User: The target is the chromosomal replication initiator protein DnaA from Listeria.

Target sequence: MQSIEAIWQEALQVVKKNMSKPSYDTWMKSTTAHSLEGNHFIISAPNNFVRDWLEKSYTQFIATILQEITGNTYDVQFIDGEQEEKFEYVTPKNI

Starting nanobody, numbered sequentially: DVQLQASGGGSVQAGGSLRLSCVASQNIDDFPVLGWYRQVPGSQRERVALIILDKLKYAGSVEGRFTISRDNAKNSIYLQMNNLKPEDSAVYYCRALNFNEYWGQGTQVTVSS

Predicted complex (target, then binder):
Amino acid sequence: MQSIEAIWQEALQVVKKNMSKPSYDTWMKSTTAHSLEGNHFIISAPNNFVRDWLEKSYTQFIATILQEITGNTYDVQFIDGEQEEKFEYVTPKNI
Amino acid sequence: DVQLQASGGGSVQAGGSLRLSCVASQNIDDFPVLGWYRQVPGSQRERVALIILDKLKYAGSVEGRFTISRDNAKNSIYLQMNNLKPEDSAVYYCRALNFNEYWGQGTQVTVSS
């Protein structure tokens, strides 16, 4: 069984064929496989703008590609890789 | 707007061979995923053989007996099916996938004991 990194790299090559190089470099190139938790295939985006764009525009296509590569059905999720590090927010408002 | 025509099905005895063909209405290089699937009545379609970019994948039940191939000049993909078994009986569908998904209309394969 391939690692999740190898699976994601194979999926990126499929996606690359369906995008212009500028679009691929902007939206896909900097993504990494974060984890596989049950049927949840989690992909780390470099920032919240890339995460939101991928979630809106590519979730179903990526899920289909991963299904064809692996034979398994996944729920695909995108996270902001900067939010995975400890991140100090201003203290929430107490009402 | 992409049409796929599947053909080459028929009836054979167990141990026999068939070659399925699927002709696309546009250049098959446009599709990073090409493949053959099969379905028996009342069941979901199952994967048989795929071409993903330059890699070939087979269902375990057909590996060593079936060979998928492509001919870009003819806009065609093929499934060579050898040593056929009764459990290979199904309607076989070709598929082409990029951001969009296209299916052929199917070709019946019937394998008798």

All structures and binding effects discussed here are predicted, not measured.

What is the expected affinity change for the L50R/L97I/N98D/F99Y variant?

Expert: An increase, making this the parent sequence. In CDR2, Arg50 forms a salt bridge and a backbone hydrogen bond with target Glu68, which leucine only grazed, although binder Arg47 loses its own bridge there. In CDR3, Ile97 extends its packing from target Thr64 to Glu68, while Tyr99 keeps its ring against target Tyr58 and Phe61 and adds a hydrogen bond to the Ser57 backbone. Asp98 remains peripheral. No single substitution can be credited.

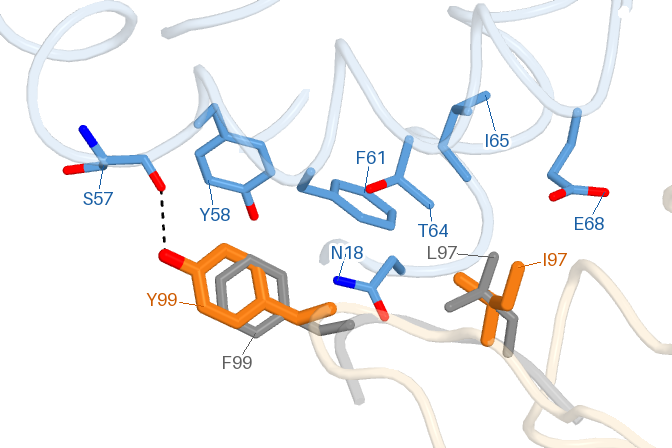
F99Y and L97I near target Asn18, Ser57, Tyr58, Phe61, Thr64 and Glu68, with old side chains gray, new ones orange and target residues blue. Dashes in these pictures mark polar contacts in a single prediction; only those that persist from model to model count as bonds in the text.

User: After D29F and D54E, is the nanobody predicted to bind more or less avidly?

Expert: Less avidly, it seems. CDR1 position 29 loses the hydrogen bond from its backbone to target Lys17, and binder Ile52 stops packing on target Ile69. Position 54 makes no steady contact either way.

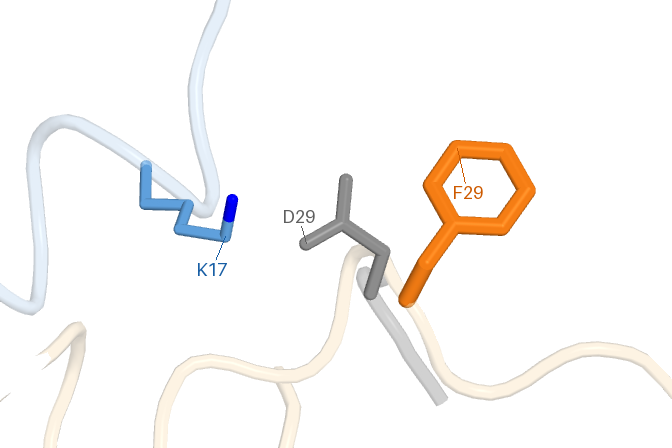
D29F beside target Lys17.

User: Might the D29F/E101S variant be expected to bind more poorly?

Expert: Yes, much poorer binding is expected. Phe29 again loses the bond to target Lys17, and Ser101 in CDR3 gives up a faint contact with target Thr64. These small changes hardly explain so large a drop.

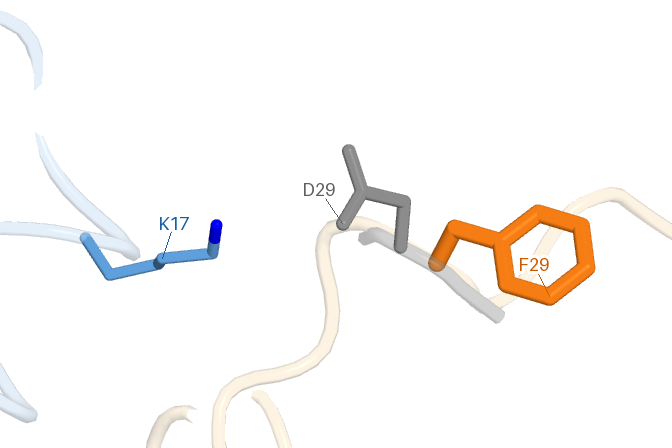
D29F with target Lys17.

User: What's the likely effect of D30Q, R50K and Y99F?

Expert: Likely a large loss in binding. Lys50 preserves arginine's bonds to target Glu68, and position 30 stays marginal. Phe99 still packs but loses the hydrogen bonds to target Ser57 and Asn18, so the missing hydroxyl may contribute.

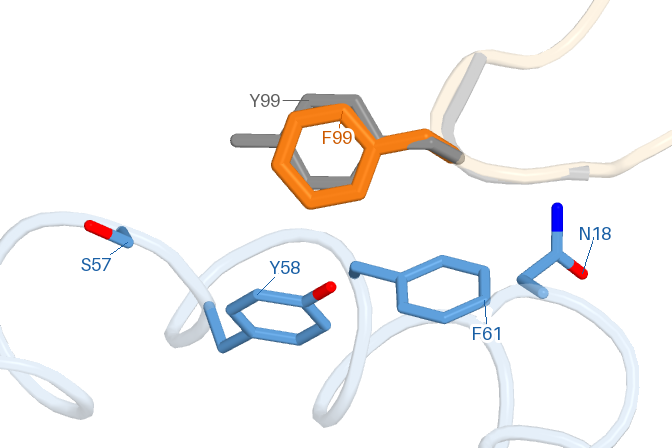
Y99F near target Asn18, Ser57, Tyr58 and Phe61.

User: Classify the predicted effect of L53Q, Y99L and E101L on affinity: enhancing, neutral, or detrimental?

Expert: Strongly detrimental. No reliable binding pose emerges. In the parent sequence, Leu53 in CDR2 lies against target Gln13, Val14 and Lys17, and Tyr99 against the target's aromatic pair, so two packing sites may be weakened at once.

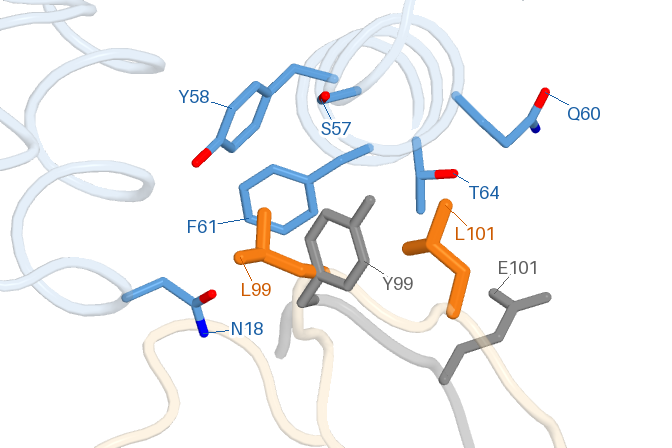
Y99L and E101L near target Tyr58, Phe61 and Thr64.

User: Does the modelled I52T/K55S/D98Q variant hold on to the target more tightly?

Expert: Seemingly not; its predicted grip loosens greatly, and its placement is uncertain. Of the replaced residues, only Ile52 in CDR2 packs firmly, against target Glu68 and Ile69. Smaller, more polar threonine may suit that spot poorly.

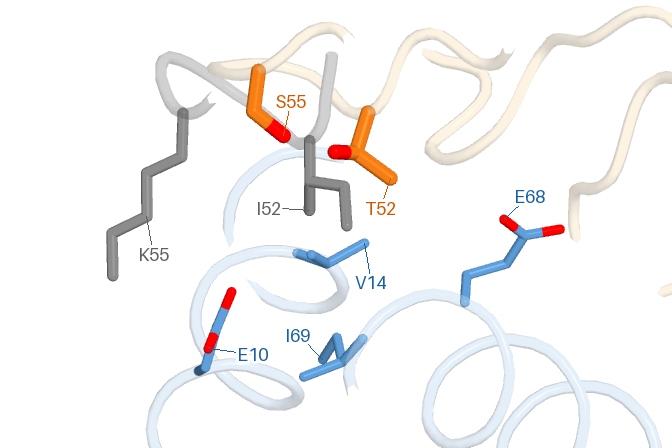
I52T and K55S near target Glu10, Val14, Glu68 and Ile69.

User: What affinity change is expected for D29F with P32V?

Expert: None to speak of, so the parent sequence stays. Phe29 keeps the backbone bond to target Lys17 this time. Val32 in CDR1 adds target Phe61 to proline's contacts with Val14 and Lys17, but binder Ile97 loses its packing, perhaps cancelling any gain.

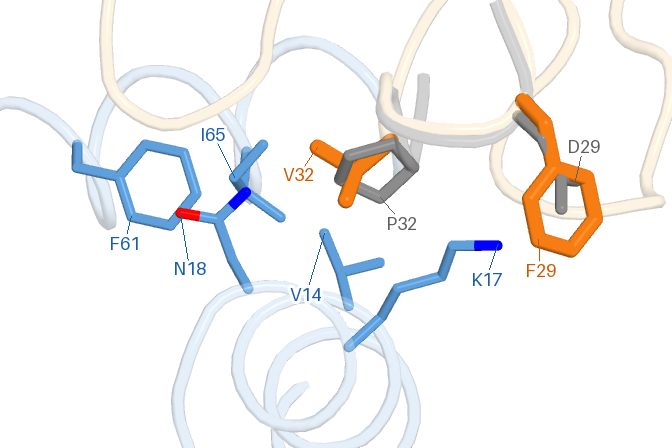
P32V and D29F near target Val14, Lys17 and Phe61.

User: After V33P, L53H, I97V and Y99L, is predicted binding more or less avid?

Expert: Far less avid, it seems, and no convincing complex forms. The packing residues Leu53, Ile97 and Tyr99 all change, and proline may distort CDR1, but the causes cannot be separated.

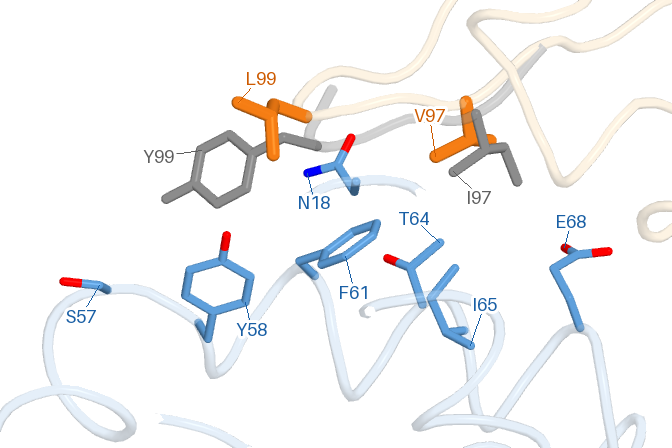
Y99L and I97V, overlaid on the parent sequence's pose, near target Tyr58, Phe61, Thr64 and Glu68.

User: Might D29Q, F31Q, V33N and D98L be expected to weaken binding?

Expert: Yes, severely, and the model finds no dependable pose. Apart from Asp29's backbone bond to target Lys17, the replaced residues make only light contacts. Turning hydrophobic Phe31 and Val33 polar could unsettle CDR1.

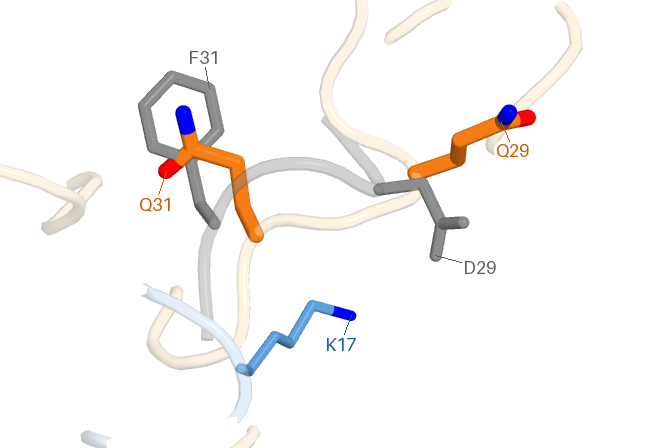
D29Q and F31Q, overlaid on the parent sequence's pose, beside target Lys17.

User: What's the likely effect of P32E, R50D and D98S?

Expert: Likely a steep loss in binding. Glu32 and Ser98 both gain hydrogen bonds to target Asn18, but Asp50 replaces the salt bridge to target Glu68 with a nearby like charge. Repulsion plausibly outweighs the new bonds.

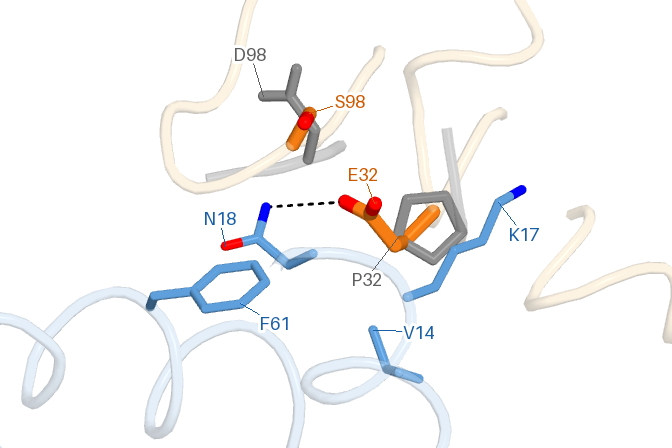
P32E and D98S near target Val14, Lys17, Asn18 and Phe61.

User: Are I52V and D98L predicted to be enhancing, neutral, or detrimental?

Expert: Markedly detrimental. One carbon shorter, Val52 only brushes target Glu68 and Ile69. Leu98 gains a backbone bond to target Asn18, but the bonds from binder Asp29 to target Lys17 and binder Tyr99 to target Ser57 disappear, suggesting a looser fit overall.

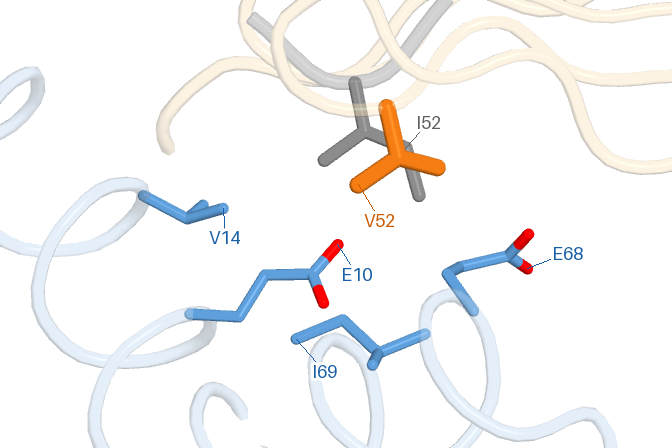
I52V near target Glu10, Val14, Glu68 and Ile69.

User: Does the modelled R50K/K57R/R95G/D98T variant hold on more tightly?

Expert: Seemingly not; its predicted grip is far looser. Lys50 keeps its bonds, Thr98 stays peripheral, and Arg57 retains lysine's links to target Glu10 and Ile69. Gly95, however, removes a CDR3 salt bridge to target Glu68. That is the likeliest cost, even though binder Arg47 regains a bridge there.

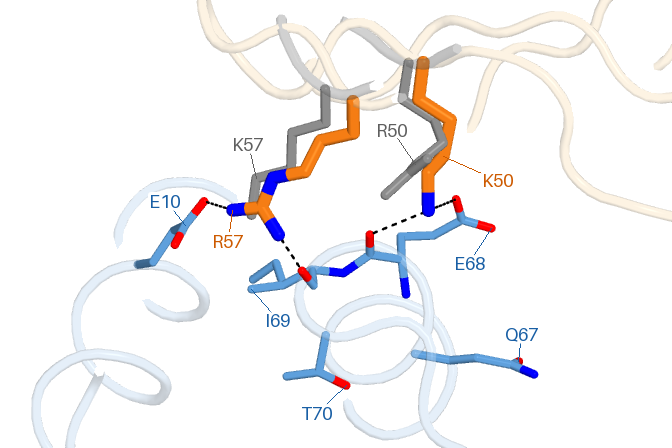
K57R and R50K near target Glu10, Glu68 and Ile69.

User: What is the expected affinity change for the L53E/Y99W variant?

Expert: A large decrease. Glu53 loses leucine's packing on target Gln13 and puts a charge against hydrophobic Val14. Trp99 still packs on target Tyr58 and Phe61 but forfeits the hydrogen bonds to Asn18 and Ser57. Either could hurt.

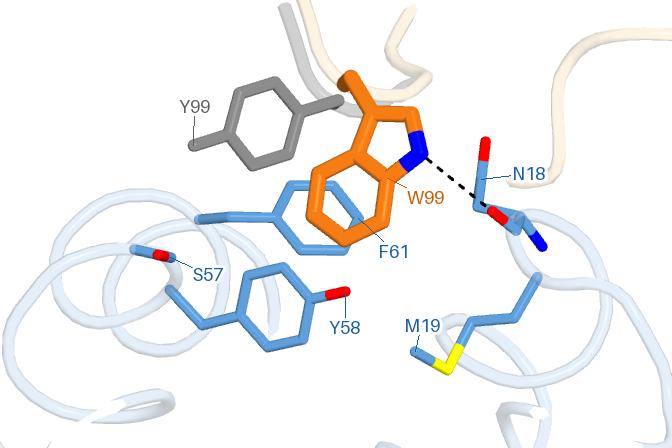
Y99W near target Asn18, Ser57, Tyr58 and Phe61.

User: After P32V, R50L, L56I and K57L, is predicted binding more or less avid?

Expert: Much less avid, it seems. Leu50 packs on target Glu68 without bonding to it, and Leu57 loses the salt bridge to target Glu10 and the bond to Ile69's backbone. These polar losses probably matter most. Val32 again reaches target Phe61 as binder Ile97 loses its packing, and Ile56 makes no steady contact.

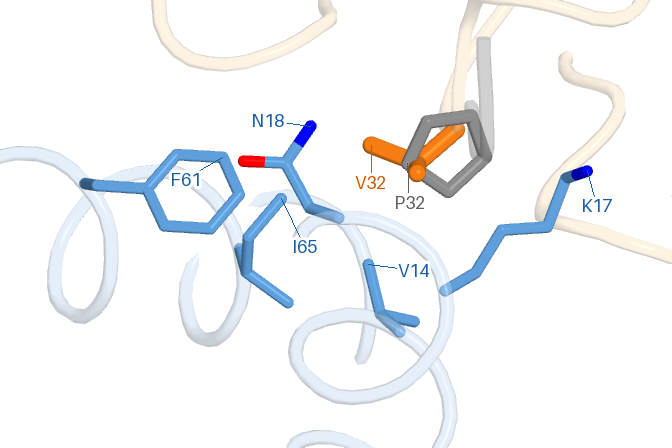
P32V near target Val14, Lys17 and Phe61.

User: Might the D29F/V33I/D54E variant be expected to bind more poorly?

Expert: No; it should bind better, and it becomes the parent sequence. Ile33 in CDR1 packs against target Val14, Ile65 and Glu68, which valine only skimmed, and Phe29 keeps its backbone bond to target Lys17. Since D29F/D54E alone is predicted to weaken binding, V33I makes the difference, probably by filling a largely hydrophobic gap.

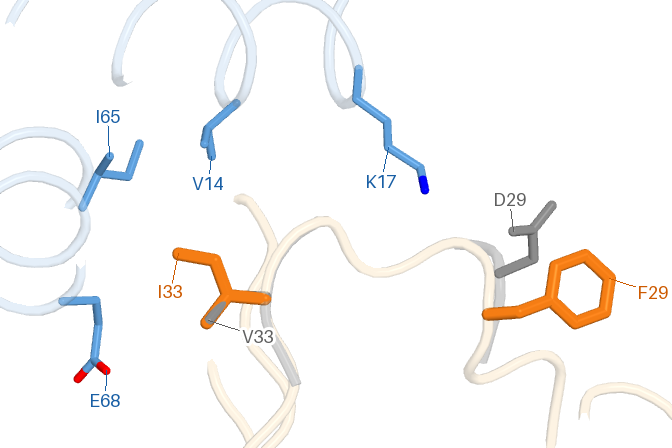
V33I and D29F near target Val14, Lys17, Ile65 and Glu68.

User: What's the likely effect of D30N and Y99D?

Expert: Likely a major loss in binding. Position 30 remains marginal, whereas short, charged Asp99 loses both the packing on target Tyr58 and Phe61 and the bond to Ser57. That is the more plausible cause.

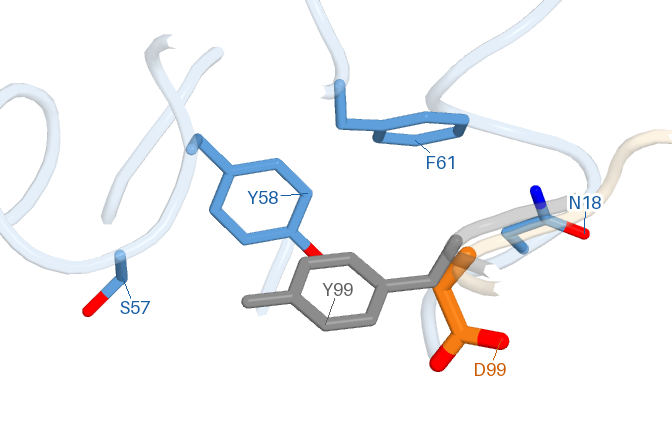
Y99D near target Asn18, Ser57, Tyr58 and Phe61.

User: Classify the predicted effect of D98N and Y99W: enhancing, neutral, or detrimental?

Expert: Detrimental. Asn98 loses aspartate's packing on target Asn18. Trp99 spreads onto target Asn18 and Met19 and bonds to the Asn18 backbone, yet loses the Ser57 bond. A broader ring apparently does not compensate.

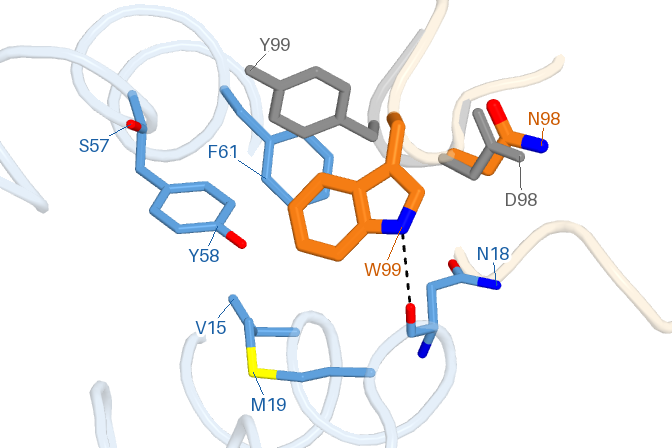
Y99W and D98N near target Asn18, Met19, Ser57, Tyr58 and Phe61.

User: Does the modelled R50N/E101S variant hold on more tightly?

Expert: Seemingly yes, and this predicted gain makes it the parent sequence. Asn50 gives up the salt bridge but hydrogen-bonds to both the side chain and backbone of target Glu68, so a positive charge appears dispensable here. Binder Arg47 also bonds to that backbone, and binder Lys57 packs on target Ile69. Ser101 has no steady contact, though its share is unknown.

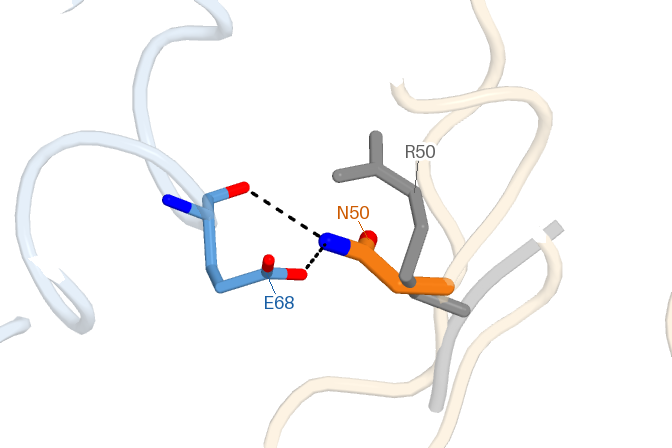
R50N beside target Glu68.

User: What affinity change is expected for P32V, I33V and Y99F?

Expert: A decrease. Val32 packs on target Val14 as proline does, but Val33 loses its packing on target Val14 and Ile65, and Phe99 loses the bonds to target Asn18 and Ser57. Both losses fit the earlier variants.

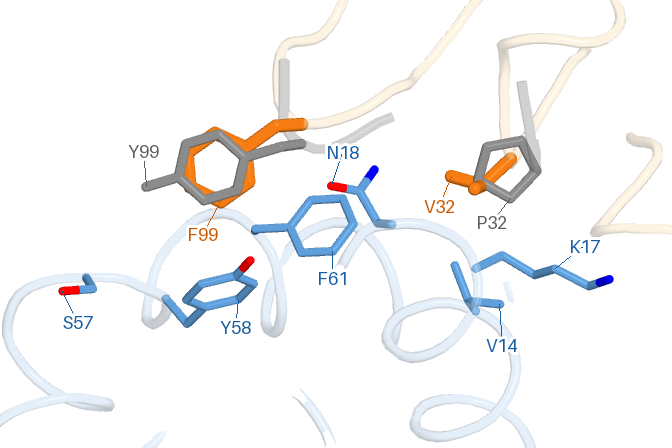
Y99F and P32V near target Val14, Asn18, Ser57, Tyr58 and Phe61.

User: Which design is best overall, and what does this target want from a binder?

Expert: The R50N/E101S variant, which has a confidently modelled interface and is predicted to bind far better than the start. Altogether it carries D29F, V33I, L50N, D54E, L97I, N98D, F99Y and E101S.

Final sequence: DVQLQASGGGSVQAGGSLRLSCVASQNIFDFPILGWYRQVPGSQRERVANIILEKLKYAGSVEGRFTISRDNAKNSIYLQMNNLKPEDSAVYYCRAIDYNSYWGQGTQVTVSS

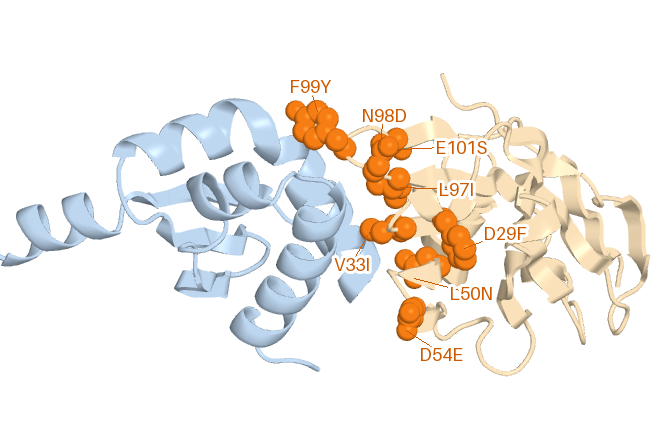
The final complex, with the target pale blue, the binder pale orange and side chains that differ from the start as orange spheres.

The predictions favor surrounding target Glu68 with polar partners: binder Tyr37, Arg47, Asn50 and the salt-bridging Arg95. Binder Lys57 supplies a second positive charge, for target Glu10. They also favor sizeable aliphatic side chains against the target's helices: Ile33 on Val14 and Ile65, Ile52 on Ile69, Leu53 on Val14, and Ile97 on Thr64. At binder position 99 they prefer tyrosine, whose ring meets target Tyr58 and Phe61 while bonding to the Ser57 backbone. Binder position 29 reaches target Lys17 through its backbone, with no clear side-chain preference.

They argue against a negative charge beside target Glu68, removing binder Arg95 or Lys57, shrinking the packing residues or making them polar, and replacing Tyr99. Most of these preferences are inferred from substitutions made together, with Ile33 the most directly supported.